Designing a minibinder for exo-alpha-sialidase

The target is exo-alpha-sialidase from Actinomycetota, or possibly one domain of it.

Target sequence: MTRAFVGCDLGTVEIDLDDEEVVAVVDEPLERSPPPTVDLPLVVAADAHGSTVVAVVDRRPPLVVSHDGGATWREAGAGLPRGVDVAISPDHPDLVLFATEERLHLSRDGGRFWHALAVELPGIAAVSFVA

Starting binder: MSEEERQRIENARKVLRLYERIVSAIKSGKRSERRLESLIEAGFAIMDKFDPELAEEYRKEVEELRQ

Structure prediction before any mutation:
């Protein structure tokens, strides 16, 4: 069962990604690992797993992906709004969660296709696959 | 206690924690009215899934608090 954790104005929201439903909200702040260094302009947030790096950039399309450790990049998330954070599942690296201020978008194929989760959350600031 | 009763108690606790979070946000005064209304709406949408009857009672309490 894959869980995601969202830091927002309500606290930390735990979501079951198989059902895409909220299962808990707690007051504890969401802990985040330091992001990888990304040598690109306008980077808002990033995550990495192996040689894959996904970065949120302050423009549209809002995402860029590298599969060679940040040496080359391609655009991703065409049609998505500007974002605040991104996370890659450590257990399932094709699972990528992208957050805007009020919406979550999930990819199950490494950032090629995305769908929005039904839940809307106020003031999203962080996402993680790790509590 | 039955499994159904345990689940009801757990869900009511989740609703109460969210209600307390909403009340705290209202009392803090830190947010714009638009941000506060968004927080209240999202919080009650979640509470409605856990315990809709209790959520409705707390919705009335929040309305009174904000008068």
């Amino acid at each position: 069962m894959t869980r995601a954790f969202v830091g927002c104005d309500l606290g930390t929201v735990e979501i079951d990604l198989d059902d895409e439903e909220v299962v808990a909200v707690v007051d504890e702040p969401l802990e985040r690992s330091p992001p990888p260094t990304v040598d690109l302009p306008l980077v808002v947030a990033a995550d990495a797993h192996g040689s894959t790096v996904v970065a949120v950039v302050d423009r549209r399309p809002p995402l860029v992906v590298s599969h060679d450790g940040g040496a080359t990049w391609r655009e991703a998330g065409a049609g998505l709004p500007r974002g605040v954070d991104v996370a890659i599942s450590p257990d399932h690296p094709d699972l990528v969660l992208f957050a805007t201020e009020e919406r979550l978008h999930l990819s199950r194929d490494g950032g090629r296709f995305w769908h929005a989760l039904a839940v809307e959350l106020p003031g999203i600031a962080a996402v993680s696959f790790v509590a | 206690m039955s499994e159904e009763e345990r689940q009801r108690i757990e869900n009511a606790r989740k609703v109460l924690r969210l209600y307390e979070r909403i009340v705290s946000a209202i009392k803090s005064g830190k947010r714009s009215e638009r941000r506060l209304e968004s927080l209240i709406e999202a919080g009650f949408a979640i509470m409605d899934k856990f315990d809709p009857e209790l959520a409705e009672e707390y919705r009335k309490e929040v309305e009174e608090l904000r008068q």

Nothing here is measured: every structure and outcome is a computational prediction.

Would the binder swaps R31K, S38I and K49L tighten or loosen the predicted grip on the target? Tighten it, so this variant replaces the start as the reference, the design on which the next swaps are made and judged. On the binder's second helix, Ser38 only grazed the target, whereas Ile38 nestles against target Glu102, Glu120, Leu121 and Pro122. Leu49 reaches target Val22, where lysine had no lasting contact, and Lys31, in the binder's loop, keeps the salt bridge to target Asp9. Binder Arg21 and Arg34 gain salt bridges to target Asp27 and Glu120 respectively, while binder Lys14 and Ala42 lose contacts. Added nonpolar packing probably helps, but no single swap can take the credit.

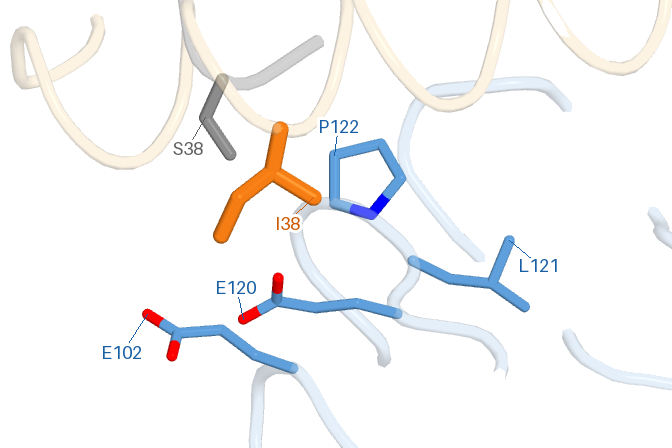
S38I beside target Glu102, Glu120, Leu121 and Pro122, with the old side chain gray, the new one orange and target residues blue. These views use one predicted model apiece and draw its polar contacts as dashes; the description keeps to bonds found in a majority of the models.

How does predicted affinity change with K31H, R34Y and A42S? It falls sharply. In the reference, binder Lys31 and Arg34 pair with target Asp9 and Glu120, and binder Ala42 brushes the surface around target Pro122. The variant has no reliable placement on the target. Removing two positive charges from an acidic site is a plausible cause, though the swaps cannot be judged separately.

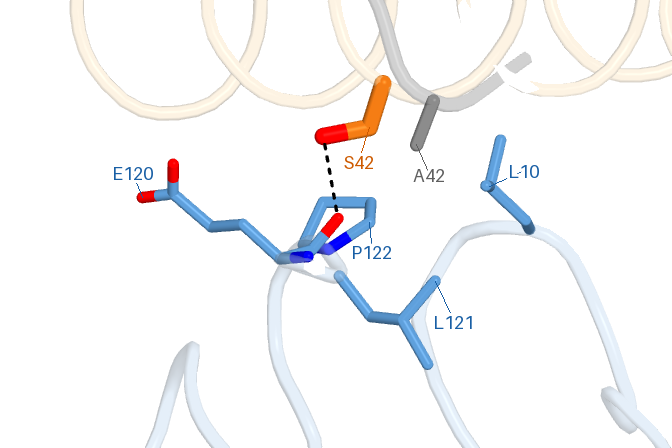
A42S with target Leu10, Glu120, Leu121 and Pro122.

Is predicted binding better after L49Y, or not? Not. It is much worse, and the reference stands. Binder Leu49 rests against target Val22, but with tyrosine the binder's position becomes uncertain. A large ring with a polar tip may suit this small nonpolar contact poorly.

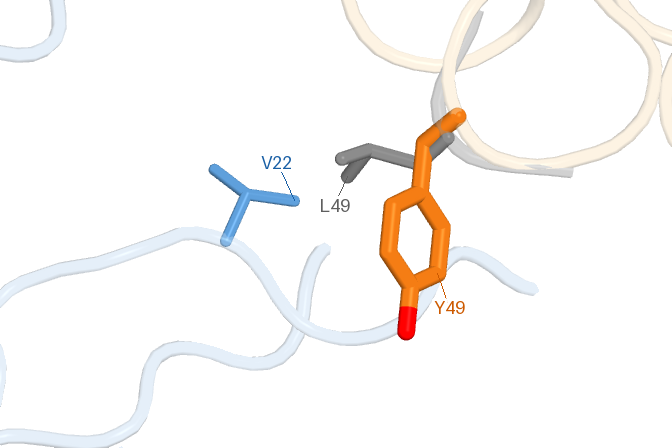
L49Y beside target Val22.

Would R34H, I38V and L49I tighten or loosen the modelled grip? Loosen it, by a lot. Binder residue 34 trades its salt bridge with target Glu120 for a hydrogen bond to target Glu102. The binder's shorter Val38 no longer reaches target Leu121, and its Ile49, which branches nearer the backbone than leucine, loses target Val22. Each swap gives up a contact along the second helix, and the losses may add up.

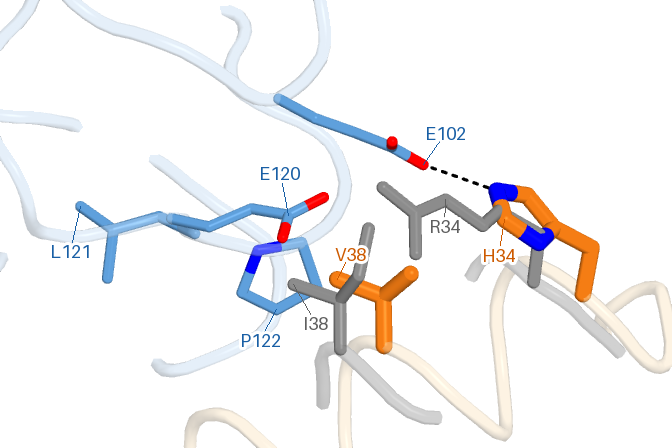
I38V and R34H with target Glu102, Glu120, Leu121 and Pro122.

What happens to predicted affinity with R34E? It falls steeply. Binder Arg34 forms a salt bridge with target Glu120, while the glutamate variant finds no convincing bound arrangement. The likely explanation is that reversing the charge turns attraction into repulsion, with target Glu102 also nearby.

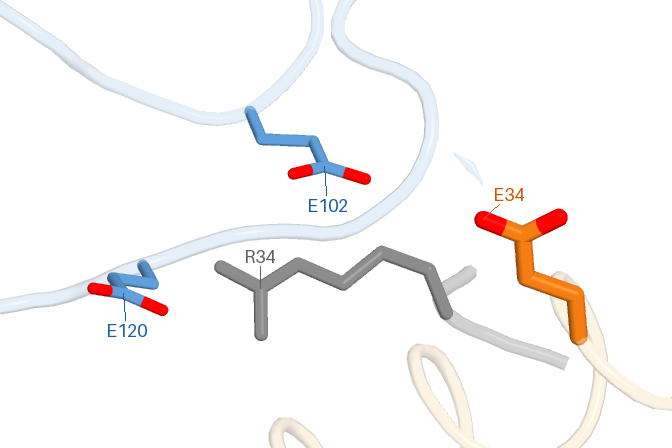
R34E with target Glu102 and Glu120.

Is computed binding better after R21F, L49F and F50Y, or not? No, it is far worse, and the binder sits differently. Arg21, on its first helix, held target Asp9, Leu10 and Asp27, but Phe21 lies against target Glu21. Binder residue 49 moves from target Val22 to Leu10 and Pro122, and binder Tyr50 hydrogen-bonds to the backbone of target Glu120 and Leu121. With the whole interface rearranged, the result says little about any one swap.

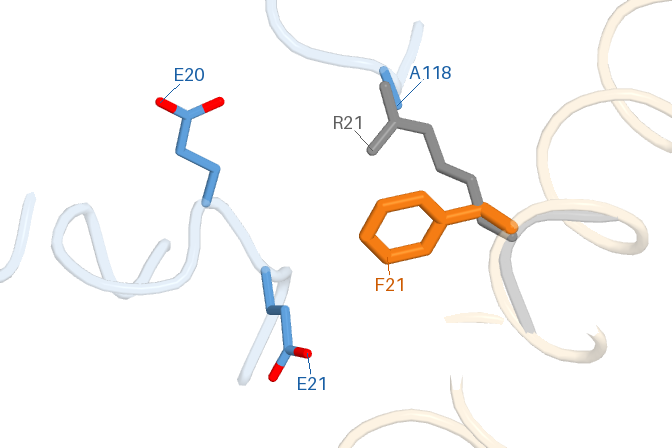
R21F with target Glu20, Glu21 and Ala118, the old binder overlaid on the new pose.

Would L39A tighten or loosen the predicted hold on the target? Tighten it, and this variant becomes the reference. On the binder's second helix, Leu39 touched target Asp9, Leu10 and Pro122, whereas Ala39 keeps only Pro122. Lost contacts do not explain a gain. Perhaps the smaller side chain lets the helix settle more comfortably, or removes a greasy group from beside the charged aspartate.

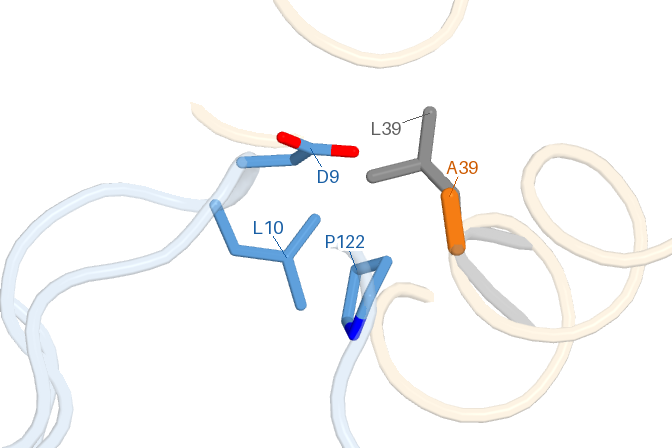
L39A with target Asp9, Leu10 and Pro122.

How does predicted affinity respond to L18M, R21Y and R35M? It drops a long way. On the binder's first helix, Met18 keeps target Leu10 but loses Val25, and Tyr21 contacts target Asp9 and Leu10 without arginine's salt bridge to Asp27. On the second helix, Met35 gives up a salt bridge to target Asp9 and lies against target Glu101, Glu102 and Pro122. New packing by binder Leu49 and Phe50 does not compensate, possibly because the lost charge pairs matter more.

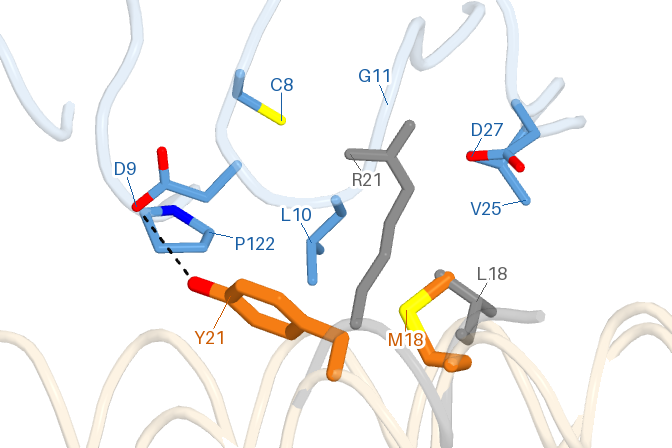
R21Y and L18M with target residues including Asp9, Leu10, Val25 and Asp27.

Is binding expected to be better after R35L, or not? Not. It is far worse. Binder Arg35 pairs with target Asp9, and with leucine there the binder cannot be placed with any certainty. Leucine offers aspartate neither a charge nor a side-chain hydrogen bond, which suggests that a greasy residue is a poor substitute here.

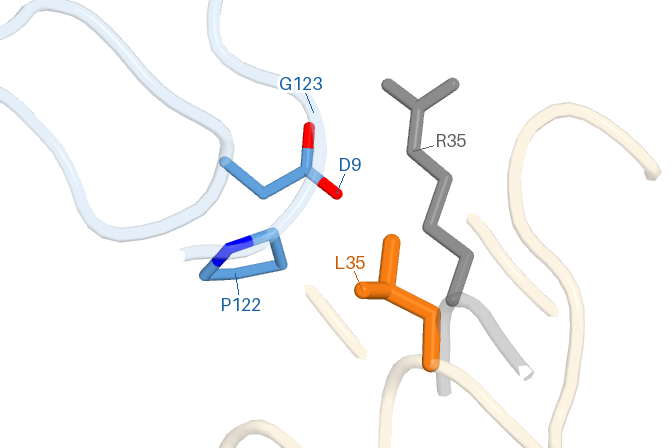
R35L with target Asp9, Pro122 and Gly123, the variant overlaid on the earlier design's pose.

Would R21H tighten or loosen the computed grip? Loosen it greatly. Binder Arg21 does several jobs, hydrogen-bonding to the backbone of target Asp9 and Asp27, pairing with the charge of Asp27 and lying along target Leu10. The histidine variant has no dependable bound structure. Shorter, stiffer and mostly neutral, histidine probably reproduces neither the polar reach nor the nonpolar contact well.

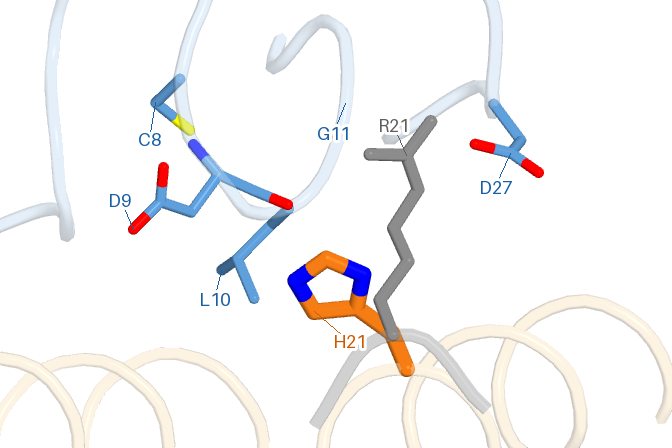
R21H with target Cys8, Asp9, Leu10, Gly11 and Asp27.

What does F50L do to predicted affinity? It holds about steady, and the reference keeps phenylalanine. On the binder's second helix, Phe50 only skims target Val23, Ala24 and Val25, and Leu50 just skims Val25. Binder Lys14 gains a hydrogen bond to that valine's backbone, with no clear net benefit. The phenyl ring seems to add little that leucine cannot.

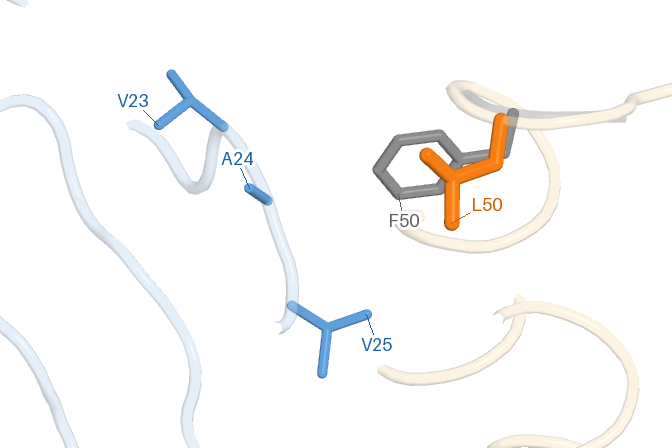
F50L with target Val23, Ala24 and Val25.

Is modelled binding better after R17N, R21I and R35E, or not? No, it is worse. On the binder's first helix, Asn17 loses arginine's salt bridge to target Asp27, and Ile21 retains only the packing against target Leu10. Binder Glu35 gives up target Asp9 and sits near the like charge of target Glu102, while binder Glu10 comes close to target Asp27. Binder Lys14 and Leu49 gain contacts, but binder Leu18 loses target Val25. A poorer charge match is the likely problem, although the contacts do not explain why the setback is milder than with R35L alone.

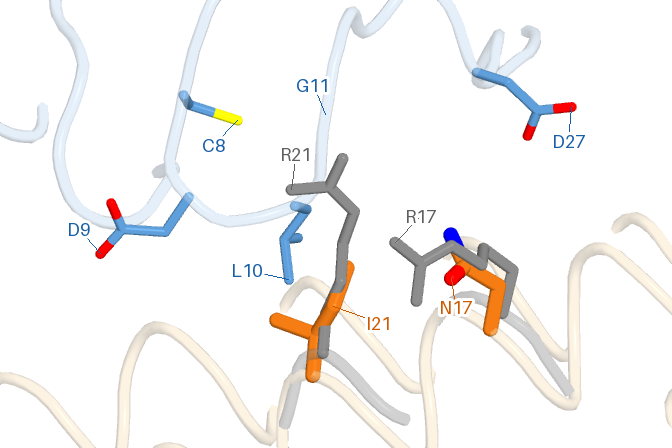
R21I and R17N with target Cys8, Asp9, Leu10, Gly11 and Asp27.

Would R21A tighten or loosen the predicted grip? Loosen it severely. Binder Ala21 hardly reaches target Asp9, and arginine's backbone hydrogen bonds, its salt bridge to target Asp27 and its packing against target Leu10 all disappear. Because polar and nonpolar contacts go together, this swap cannot show which kind matters more.

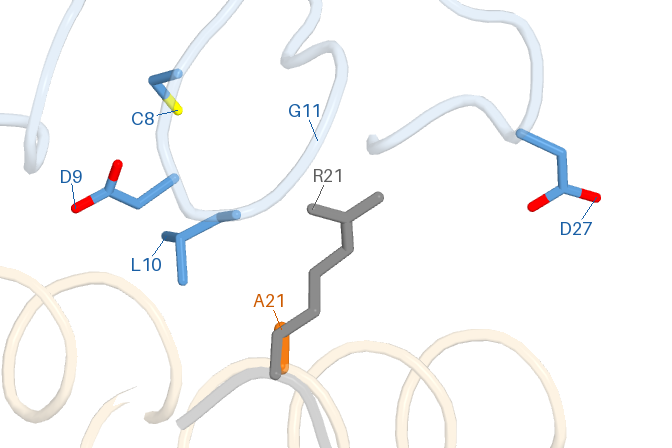
R21A with target Cys8, Asp9, Leu10, Gly11 and Asp27.

How does predicted affinity change after K14E? It falls heavily. Residue 14, on the binder's first helix, makes only glancing contact with target Val25 as either lysine or glutamate, so its own contacts do not explain the result. However, binder Arg17, about a turn away, loses its salt bridge to target Asp27. An added negative charge may disturb that pair and make the helix less attractive to an acidic surface.

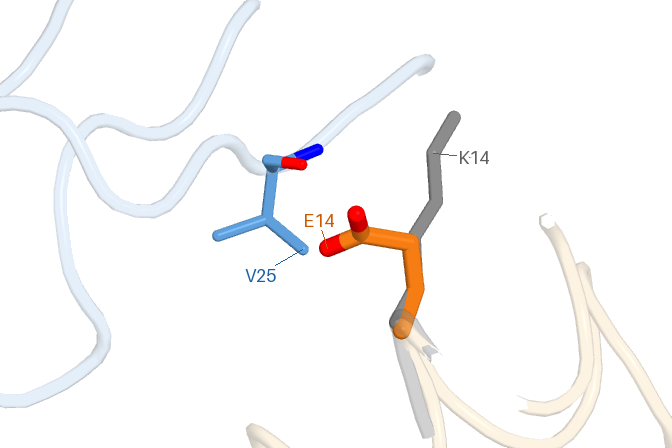
K14E beside target Val25.

Is predicted binding better after F50Y, or not? Better, yes, and this variant is the new reference. Where phenylalanine only skimmed the target's strand, binder Tyr50 presses against target Val25 and hydrogen-bonds to its backbone. Binder Lys14 also bonds to that backbone, and binder Leu49 gains packing against target Val22 and Val23. The added hydroxyl appears to anchor this end of the interface. The same swap fared badly alongside R21F and L49F, which shows how a combination can hide a useful change.

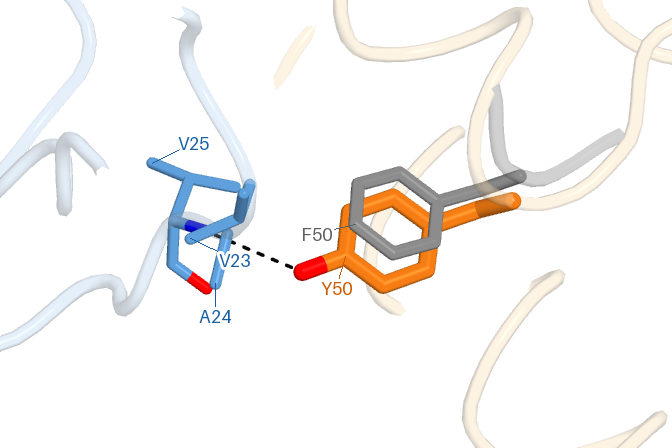
F50Y with target Val23, Ala24 and Val25.

With binder Tyr50 in place, would R35L tighten or loosen the modelled grip? Loosen it drastically, as before. The salt bridge from binder Arg35 to target Asp9 is removed, and again no trustworthy placement emerges. The added contacts at the other end of the helix apparently cannot make up for leucine here.

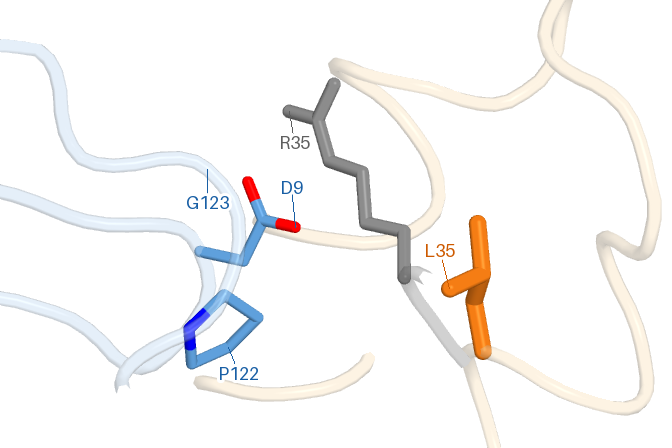
R35L near target Asp9, Pro122 and Gly123, with the variant superimposed on the earlier design's pose.

What happens to predicted affinity with R21I alone? It stays about level, and the reference keeps arginine. Binder Ile21 loses the polar contacts with target Asp9 and Asp27 but still lies against target Leu10, while binder Leu18 loses target Val25. Set beside alanine and histidine, this suggests that aliphatic packing is an important part of the position's job. Those swaps were made before binder Tyr50 arrived, however, so the tyrosine may also cushion the loss.

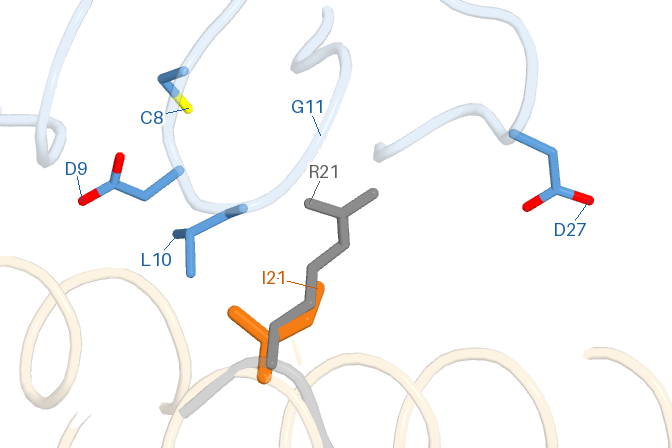
R21I with target Cys8, Asp9, Leu10, Gly11 and Asp27.

Is computed binding better after K31R, or not? Not better; it is essentially unchanged, and lysine stays. Either side chain reaches from the binder's loop to form a salt bridge with target Asp9, so the positive charge seems to matter more than the group that carries it.

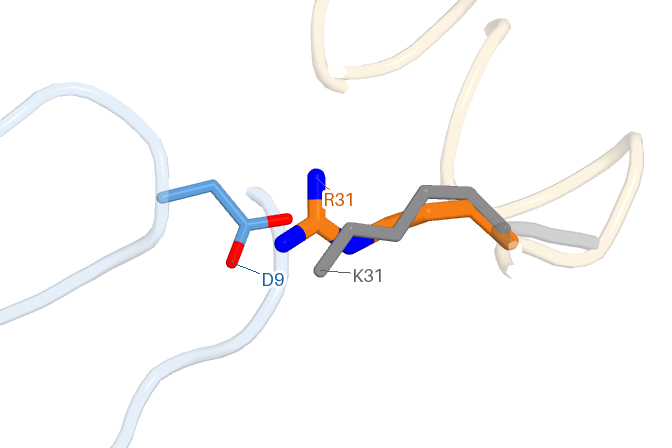
K31R beside target Asp9.

The best design overall is the reference reached with F50Y, which carries R31K, S38I, L39A, K49L and F50Y. Its predicted binding is far better than that of the start, and its interface is modelled with confidence.

Final binder: MSEEERQRIENARKVLRLYERIVSAIKSGKKSERRLEIAIEAGFAIMDLYDPELAEEYRKEVEELRQ

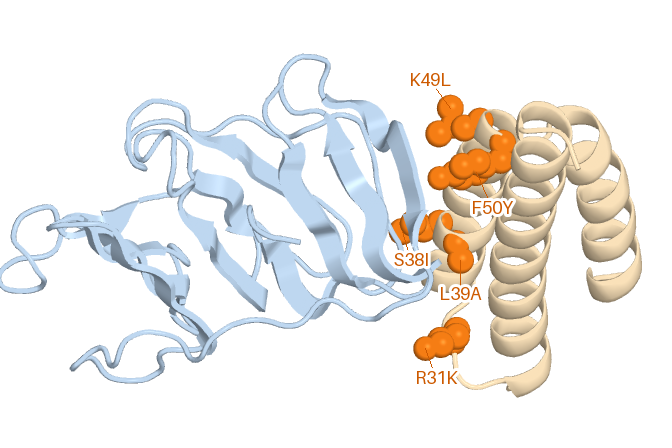
The whole final complex, with the target pale blue, the binder pale orange and side chains that differ from the start as orange spheres.

The predictions favor a binder that meets this target's acidic loops with positive charge. Binder Arg34 pairs with target Glu102 and Glu120, and binder Arg35 with target Asp9, which also accepts either lysine or arginine from binder position 31. Binder Arg17 and Arg21 meet target Asp27. Binder position 21 appears to need enough aliphatic surface to join its neighbor Leu18 against target Leu10: arginine serves, and so does isoleucine in the final design.

Among those charges, the predictions favor closely fitted packing. Binder Ile38 covers the target loop from Glu120 to Pro122, with a small alanine beside it at binder position 39. Binder Ile46 and Leu49 lie along the target's valine-rich strand, where binder Tyr50 and Lys14 hydrogen-bond to the backbone of target Val25.

On the binder, the single swaps argue against glutamate at 14 or 34, alanine or histidine at 21, leucine at 35 or 39, and tyrosine at 49. Swaps that lost ground only in combination remain individually untested.